Student: The target is a DUF2188 domain-containing protein from Streptomyces: MFGKKKRAVDAYDLEVTLRGKDGKTFTERASALDVDGCGQDGVAGAVAKEALERNPGAKHVRTVSKRTGNRGDR

The starting nanobody, numbered sequentially, is: DVQLVESGGGSVQAGGSLRLSCAASGKPSSALFYGWFRQAPGKEREGVAAGRINGGRTYYADSVKGRFTVSLDNAENTVYLQMNSLKPEDTALYYCAALYIIKTGSGVALIARYWGQGTQVTVSS

Here is the predicted structure of the unmutated complex.
Amino acid sequence: MFGKKKRAVDAYDLEVTLRGKDGKTFTERASALDVDGCGQDGVAGAVAKEALERNPGAKHVRTVSKRTGNRGDR
Amino acid sequence: DVQLVESGGGSVQAGGSLRLSCAASGKPSSALFYGWFRQAPGKEREGVAAGRINGGRTYYADSVKGRFTVSLDNAENTVYLQMNSLKPEDTALYYCAALYIIKTGSGVALIARYWGQGTQVTVSS
């Protein structure tokens, strides 16, 4: 409980690359607020899963994620 | 179709105030929050504030807490960001977003999938 009110939650920018049924790859971008402290990998996994659900027949190629708002570049 | 249109940006001196508006059209029917993000040149995009549509829960980045207030006008389907005590480091392109819940294995996160084009805020010293 205190984490949500005490400090800023982590934010992530994510790029999910999928390959569609037509063989073409495409990238979807999303931004996330990690309000429950799920961690970068947990959030990235959930975002990729949601992207696949919105794109029936697509296959996952990769997900790239970056923490934002509290750190410099990586 | 979901469209978000930000307005209210501009140039202001440090210590000043601005109020950003975000008008939503279409049906972001699954959204539970509206939120504000910003991106300064050469920096990563960061979450600024979010507010639950039916009230109660709000979120603020530490860098804006106490200075910024998010609010919602349900009758006009418009989200506001009141920005007080502005600092040069608040200079950025500000985006409005509709936020959806996504479940992870250990909890939830809020996901922005629909964005406005952004409104520029420039704070000069």

Tutor: All the structures and binding outcomes here are computed, and none has been checked by experiment.

Student: The first mutant pairs A50G in CDR2 with A109T in CDR3. Binder A50 grazes target L33, and A109 rests against target V43. What happens?

Tutor: Predicted affinity falls, so the starting design remains the baseline. T109 trades V43 for a hydrogen bond to the target's L33 backbone, and binder V108 loses its backbone pairing with target D36. A polar group may suit this greasy spot poorly, though A50G could also be responsible.

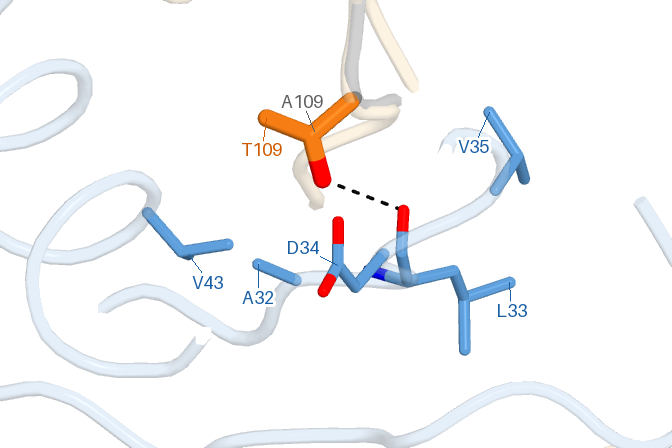
A109T near target L33 and V43, with the old side chain gray, the new one orange and target residues blue. Here and below, any dashes link polar atoms that lie close in one sampled model; the description keeps to bonds found in a majority of the models.

Student: What about N54D, at a CDR2 position with no lasting target contact?

Tutor: Predicted affinity holds about level, and the baseline stays. D54 makes no steady contact either, which probably explains why its charge matters little.

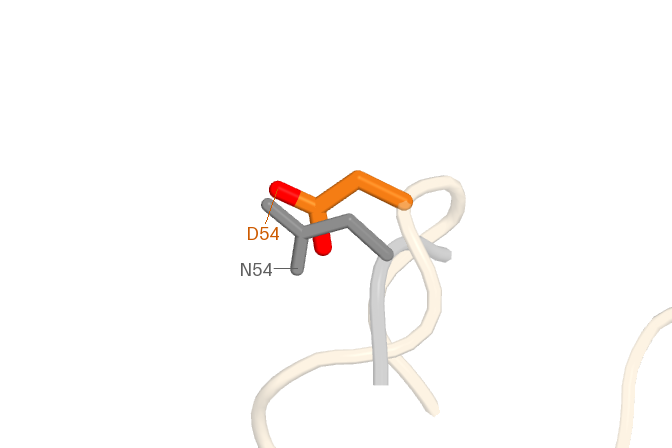
N54D, with no target residue close enough to draw.

Student: And Y59F with G107D? Y59 in CDR2 touches target V9, while G107 in CDR3 brushes target D36 and C38.

Tutor: This mutant scores far below the baseline. F59 lies against target V35, and D107 presses on D36 and C38. Repulsion between the two aspartates is a plausible cause, but the mutations aren't separated.

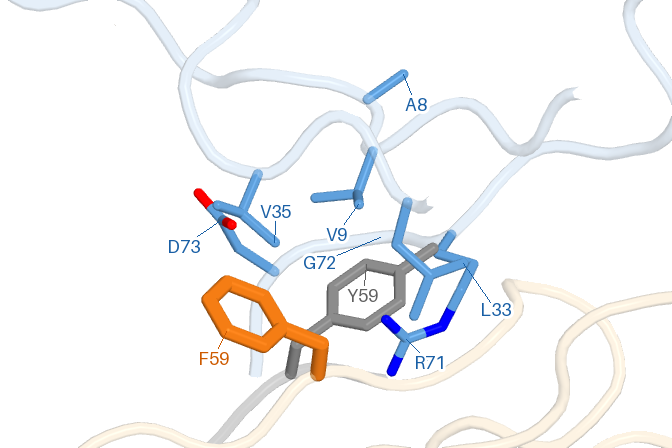
Y59F near target V9 and V35.

Student: Binder L110 pairs its backbone with target L33 and leans on V35. How does L110I fare?

Tutor: It is expected to reduce affinity. I110 keeps both contacts, but others disappear, including the backbone pairing of binder V108 with target D36. Branching closer to the backbone may unsettle the neighboring loop.

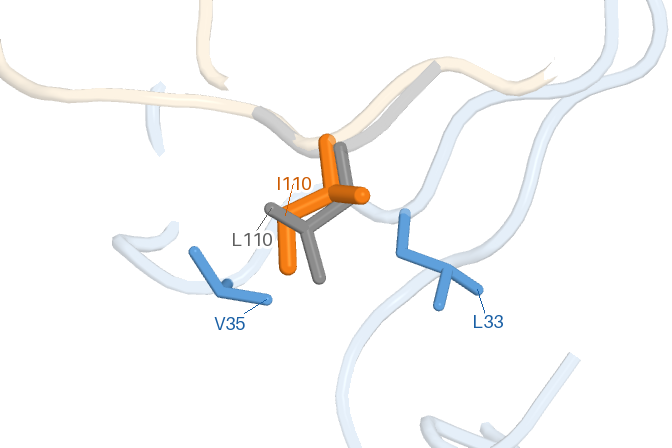
L110I beside target L33 and V35.

Student: Next is Y59L with V108M. Y59 touches target V9, and V108 hydrogen-bonds to target D36 through its backbone.

Tutor: The predictions show no real difference, so neither is kept. L59 meets target V35, and M108 preserves the D36 bonds. Since those bonds use the backbone, the side chain at 108 may have some freedom.

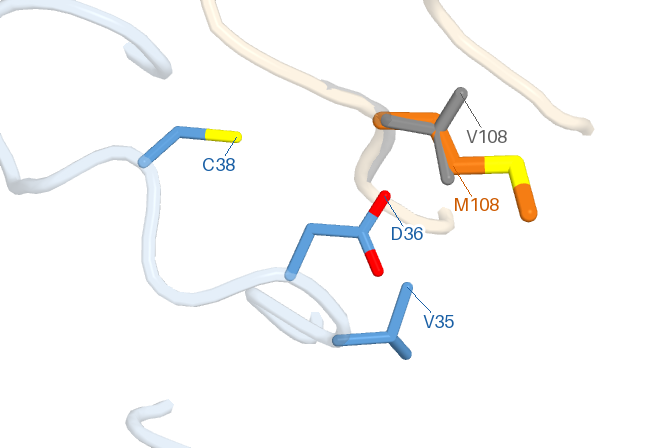
V108M near target V35, D36 and C38.

Student: What do Y100R and A109V do? Y100 has no steady partner, and A109 sits on target V43.

Tutor: Together they are expected to enhance affinity, and this becomes the baseline. R100 forms salt bridges with target E50 and E53, while V109 covers target C38, V43 and A46. Complementary charge and fuller nonpolar packing could each contribute.

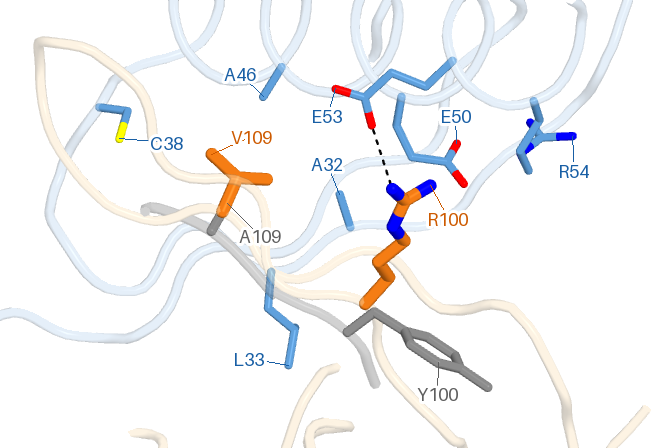
A109V and Y100R, with target C38, A46, E50 and E53.

Student: On that baseline, how about Y59R with G107A? Y59 now touches target V9 and V35, and G107 still skims D36 and C38.

Tutor: The predicted loss is large. No reliable bound arrangement emerges, so there are no contacts to interpret. Arginine may suit the two valines badly, or the loop may need glycine's flexibility.

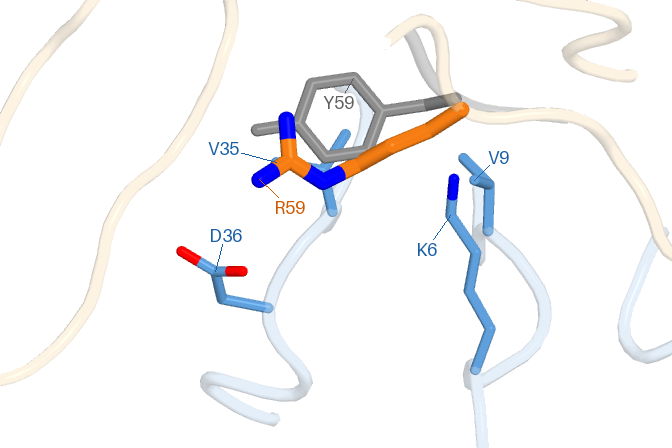
Y59R laid onto the baseline's pose, near target K6, V9, V35 and D36.

Student: Consider Y59W, G107F, V108S and R113Y together. Y59 and G107 sit as before, V108 contacts target V35 and D36, and R113 forms a salt bridge with target E50, near R54.

Tutor: That is expected to be a weaker binder. The nanobody shifts, W59 loses steady contact, F107 lies on D36 and C38, and S108 retains only a bond to D36. Y113 hydrogen-bonds to E50 in place of the salt bridge. Losing that charge pair may hurt, but no single mutation can be blamed.

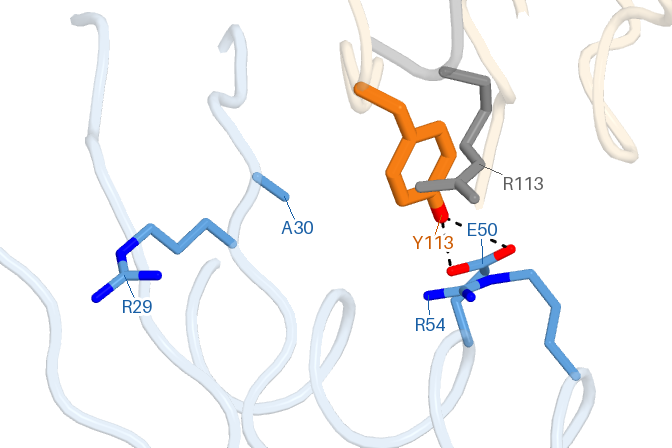
R113Y near target A30, E50 and R54.

Student: What of Y59L, V108P, V109S and A112L? The first two replace contacts with target V9, V35 and D36. V109 covers target C38, V43 and A46, and A112 pairs its backbone with target S31.

Tutor: Predicted affinity falls sharply, and the nanobody docks differently. L59 has no steady partner and P108 hardly reaches the target. S109 bonds to the V35 and D36 backbone, while L112 moves to target V47 and E50. Proline lacks a backbone NH and serine offers little nonpolar surface, so either might disrupt the original fit.

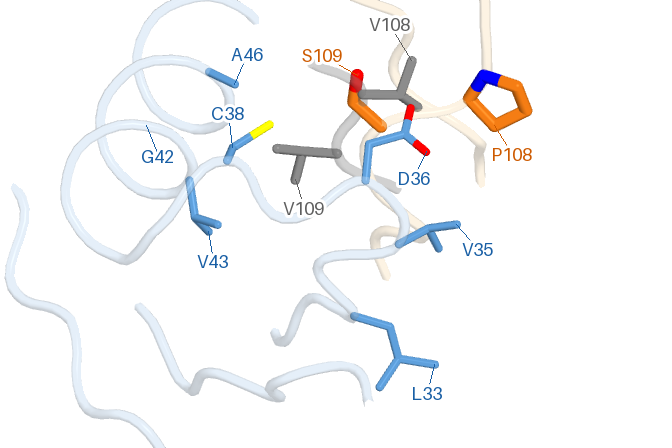
V109S and V108P near target V35, D36, C38 and V43.

Student: And V108S alone, where the valine touches target V35 and bonds to V35 and D36?

Tutor: It scores about even with the baseline and isn't adopted. S108 gives up V35 but keeps the backbone bond to D36 and adds another hydrogen bond there, perhaps a fair exchange.

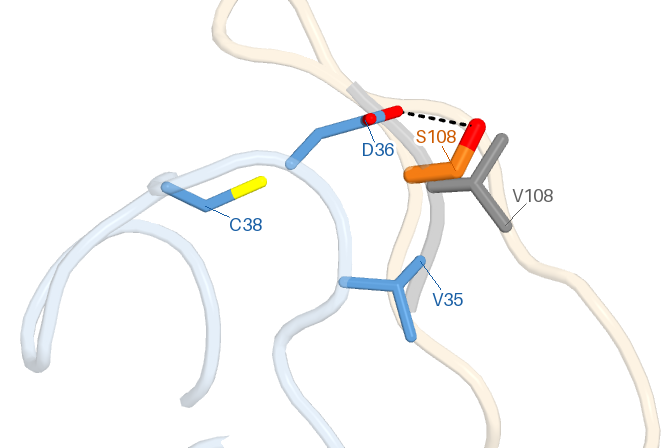
V108S beside target V35 and D36.

Student: Suppose V108S comes with I101A, I102L and T104A. I101 has no steady contact, I102 touches target A46 and E50, and T104 touches A46.

Tutor: Predicted affinity rises, and all four enter the baseline. L102 adds target V47 to its contacts, A104 rests on target C38, S108 bonds to D36, and A101 stays out of contact. V108S alone made little difference, so the others probably matter, perhaps by seating CDR3 better against the target's helix.

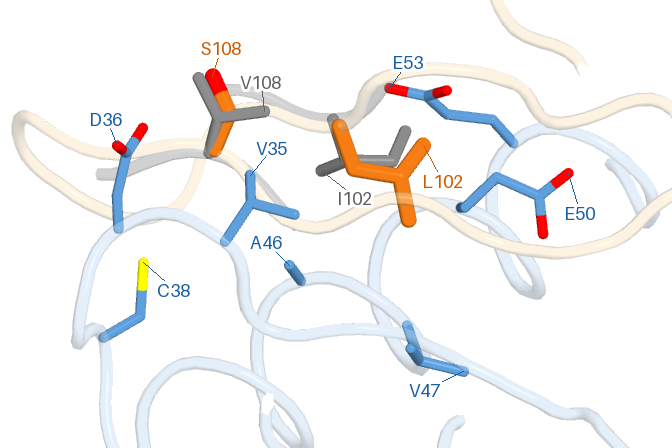
V108S and I102L, with target D36, A46, V47 and E50.

Student: Binder V109 now sits against target C38 and V43. What does V109W do?

Tutor: It is expected to be a much weaker binder. W109 touches more, adding target D34 and G42, but binder A104 loses target C38 and binder I111 loses target A30. The ring is probably too bulky and displaces its neighbors.

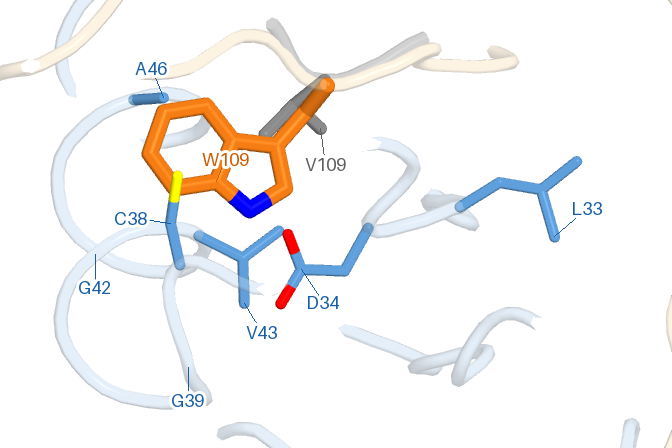
V109W among target D34, C38, G42 and V43.

Student: How about Y59D, R100Y, L110I and I111L? In order, the old residues contact target V35, E50 by a salt bridge, L33 and V35, and A30 and V47.

Tutor: They bring a large predicted loss. The pose moves, with D59 and I110 reaching target M1. Y100 has no steady partner, and L111 trades A30 for E50. The missing salt bridge may contribute, as may L110I, which was unfavorable alone.

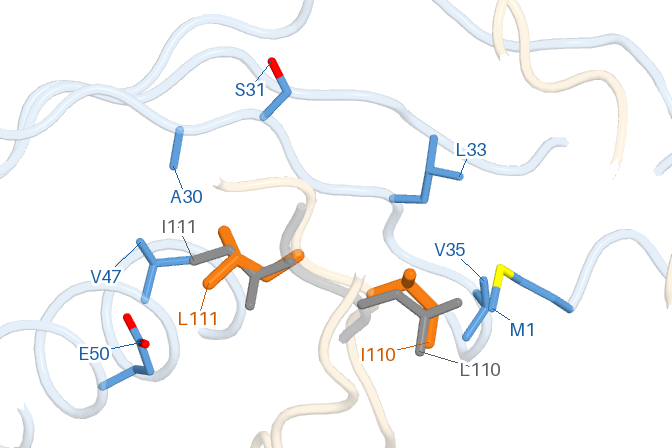
I111L and L110I near target M1, A30, V35, V47 and E50.

Student: And A112V, where the alanine pairs its backbone with target S31?

Tutor: This scores above the baseline and replaces it. V112 keeps the pairing and also packs against S31. Valine favors extended backbones, so it may steady this strand-like stretch. The binder's framework also gains contacts, E46 with target G69 and D62 with target D73.

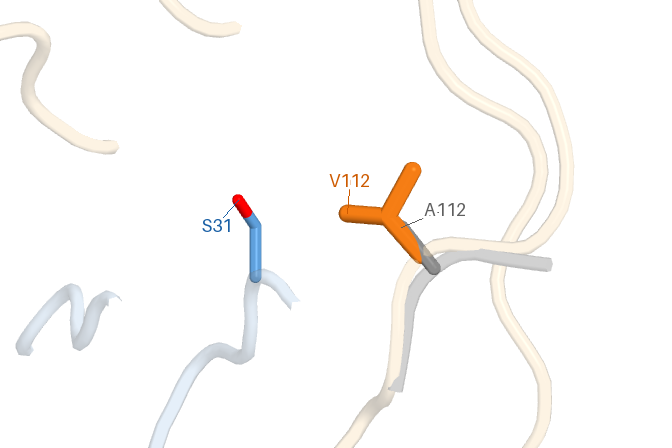
A112V beside target S31.

Student: What happens with Y59F and V109H? Y59 touches target V35, and V109 touches target C38 and V43.

Tutor: The pair is expected to reduce affinity greatly. F59 touches target V9 and V35. H109 hydrogen-bonds to target D34 and G42, but binder A104 loses C38, as it did with tryptophan. That suggests crowding again, although Y59F may share the blame.

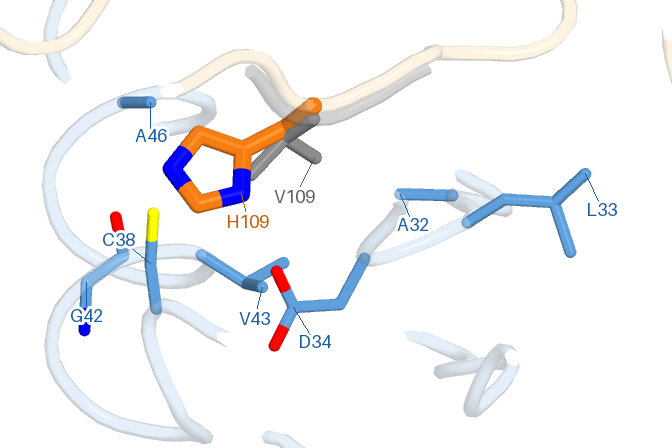
V109H among target D34, C38, G42, V43 and A46.

Student: What about L99K with L102R? L99 rests on target L33, and L102 on target A46, V47 and E50.

Tutor: Predicted affinity is essentially unchanged, so the baseline stands. K99 only grazes E50, while R102 forms a salt bridge with target E53 but sits near target K49. The new attraction may be offset by that repulsion and by lost nonpolar packing.

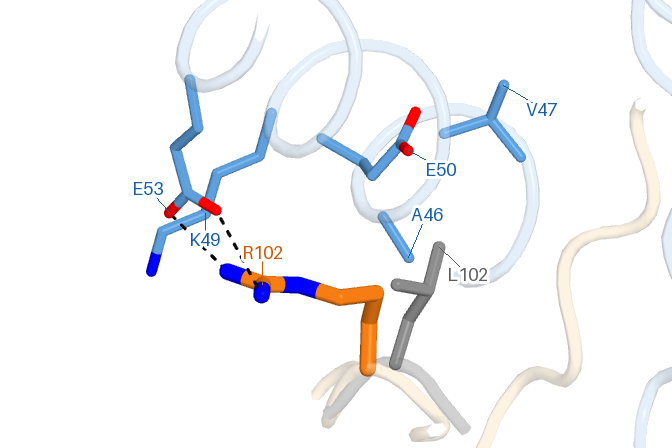
L102R near target K49, E50 and E53.

Student: Which design comes out best overall?

Tutor: The one carrying Y100R, I101A, I102L, T104A, V108S, A109V and A112V, which is predicted to bind far better than the start, with a confidently modelled interface: DVQLVESGGGSVQAGGSLRLSCAASGKPSSALFYGWFRQAPGKEREGVAAGRINGGRTYYADSVKGRFTVSLDNAENTVYLQMNSLKPEDTALYYCAALRALKAGSGSVLIVRYWGQGTQVTVSS

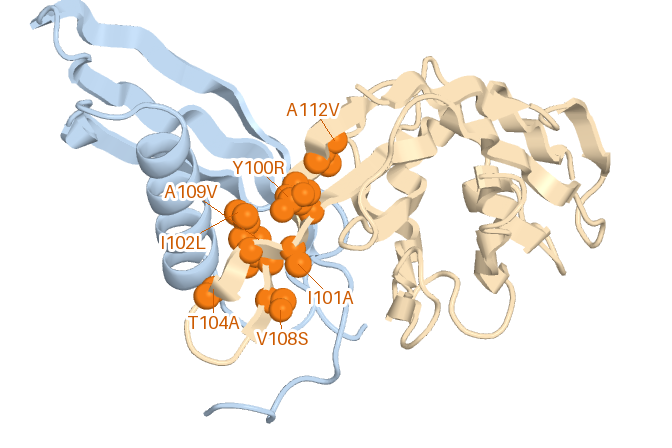
The final complex, with the target pale blue, the binder pale orange and the side chains that differ from the start as orange spheres.

Student: So what does this target want from a binder?

Tutor: The predictions favor a CDR3 that runs along the target's strand, with binder L110 and V112 pairing their backbones with target L33 and S31. Leucine is preferred to isoleucine at 110, and valine to alanine at 112. Binder 108 bonds to target D36 through its backbone and tolerates valine, serine or methionine.

Against the target's helix and nearby C38, they favor modest nonpolar side chains: valine at 109, leucine at 102, alanine at 104 and isoleucine at 111. Positive charge appears to suit target E50, which binder R113 pairs with in the final model and R100 in earlier ones. Framework residues add support, including binder E44 opposite target K66.

Avoid bulk at 109, however many contacts it adds. Polar residues there, proline at 108 and replacements for G107 also look risky, though they appear only alongside other mutations.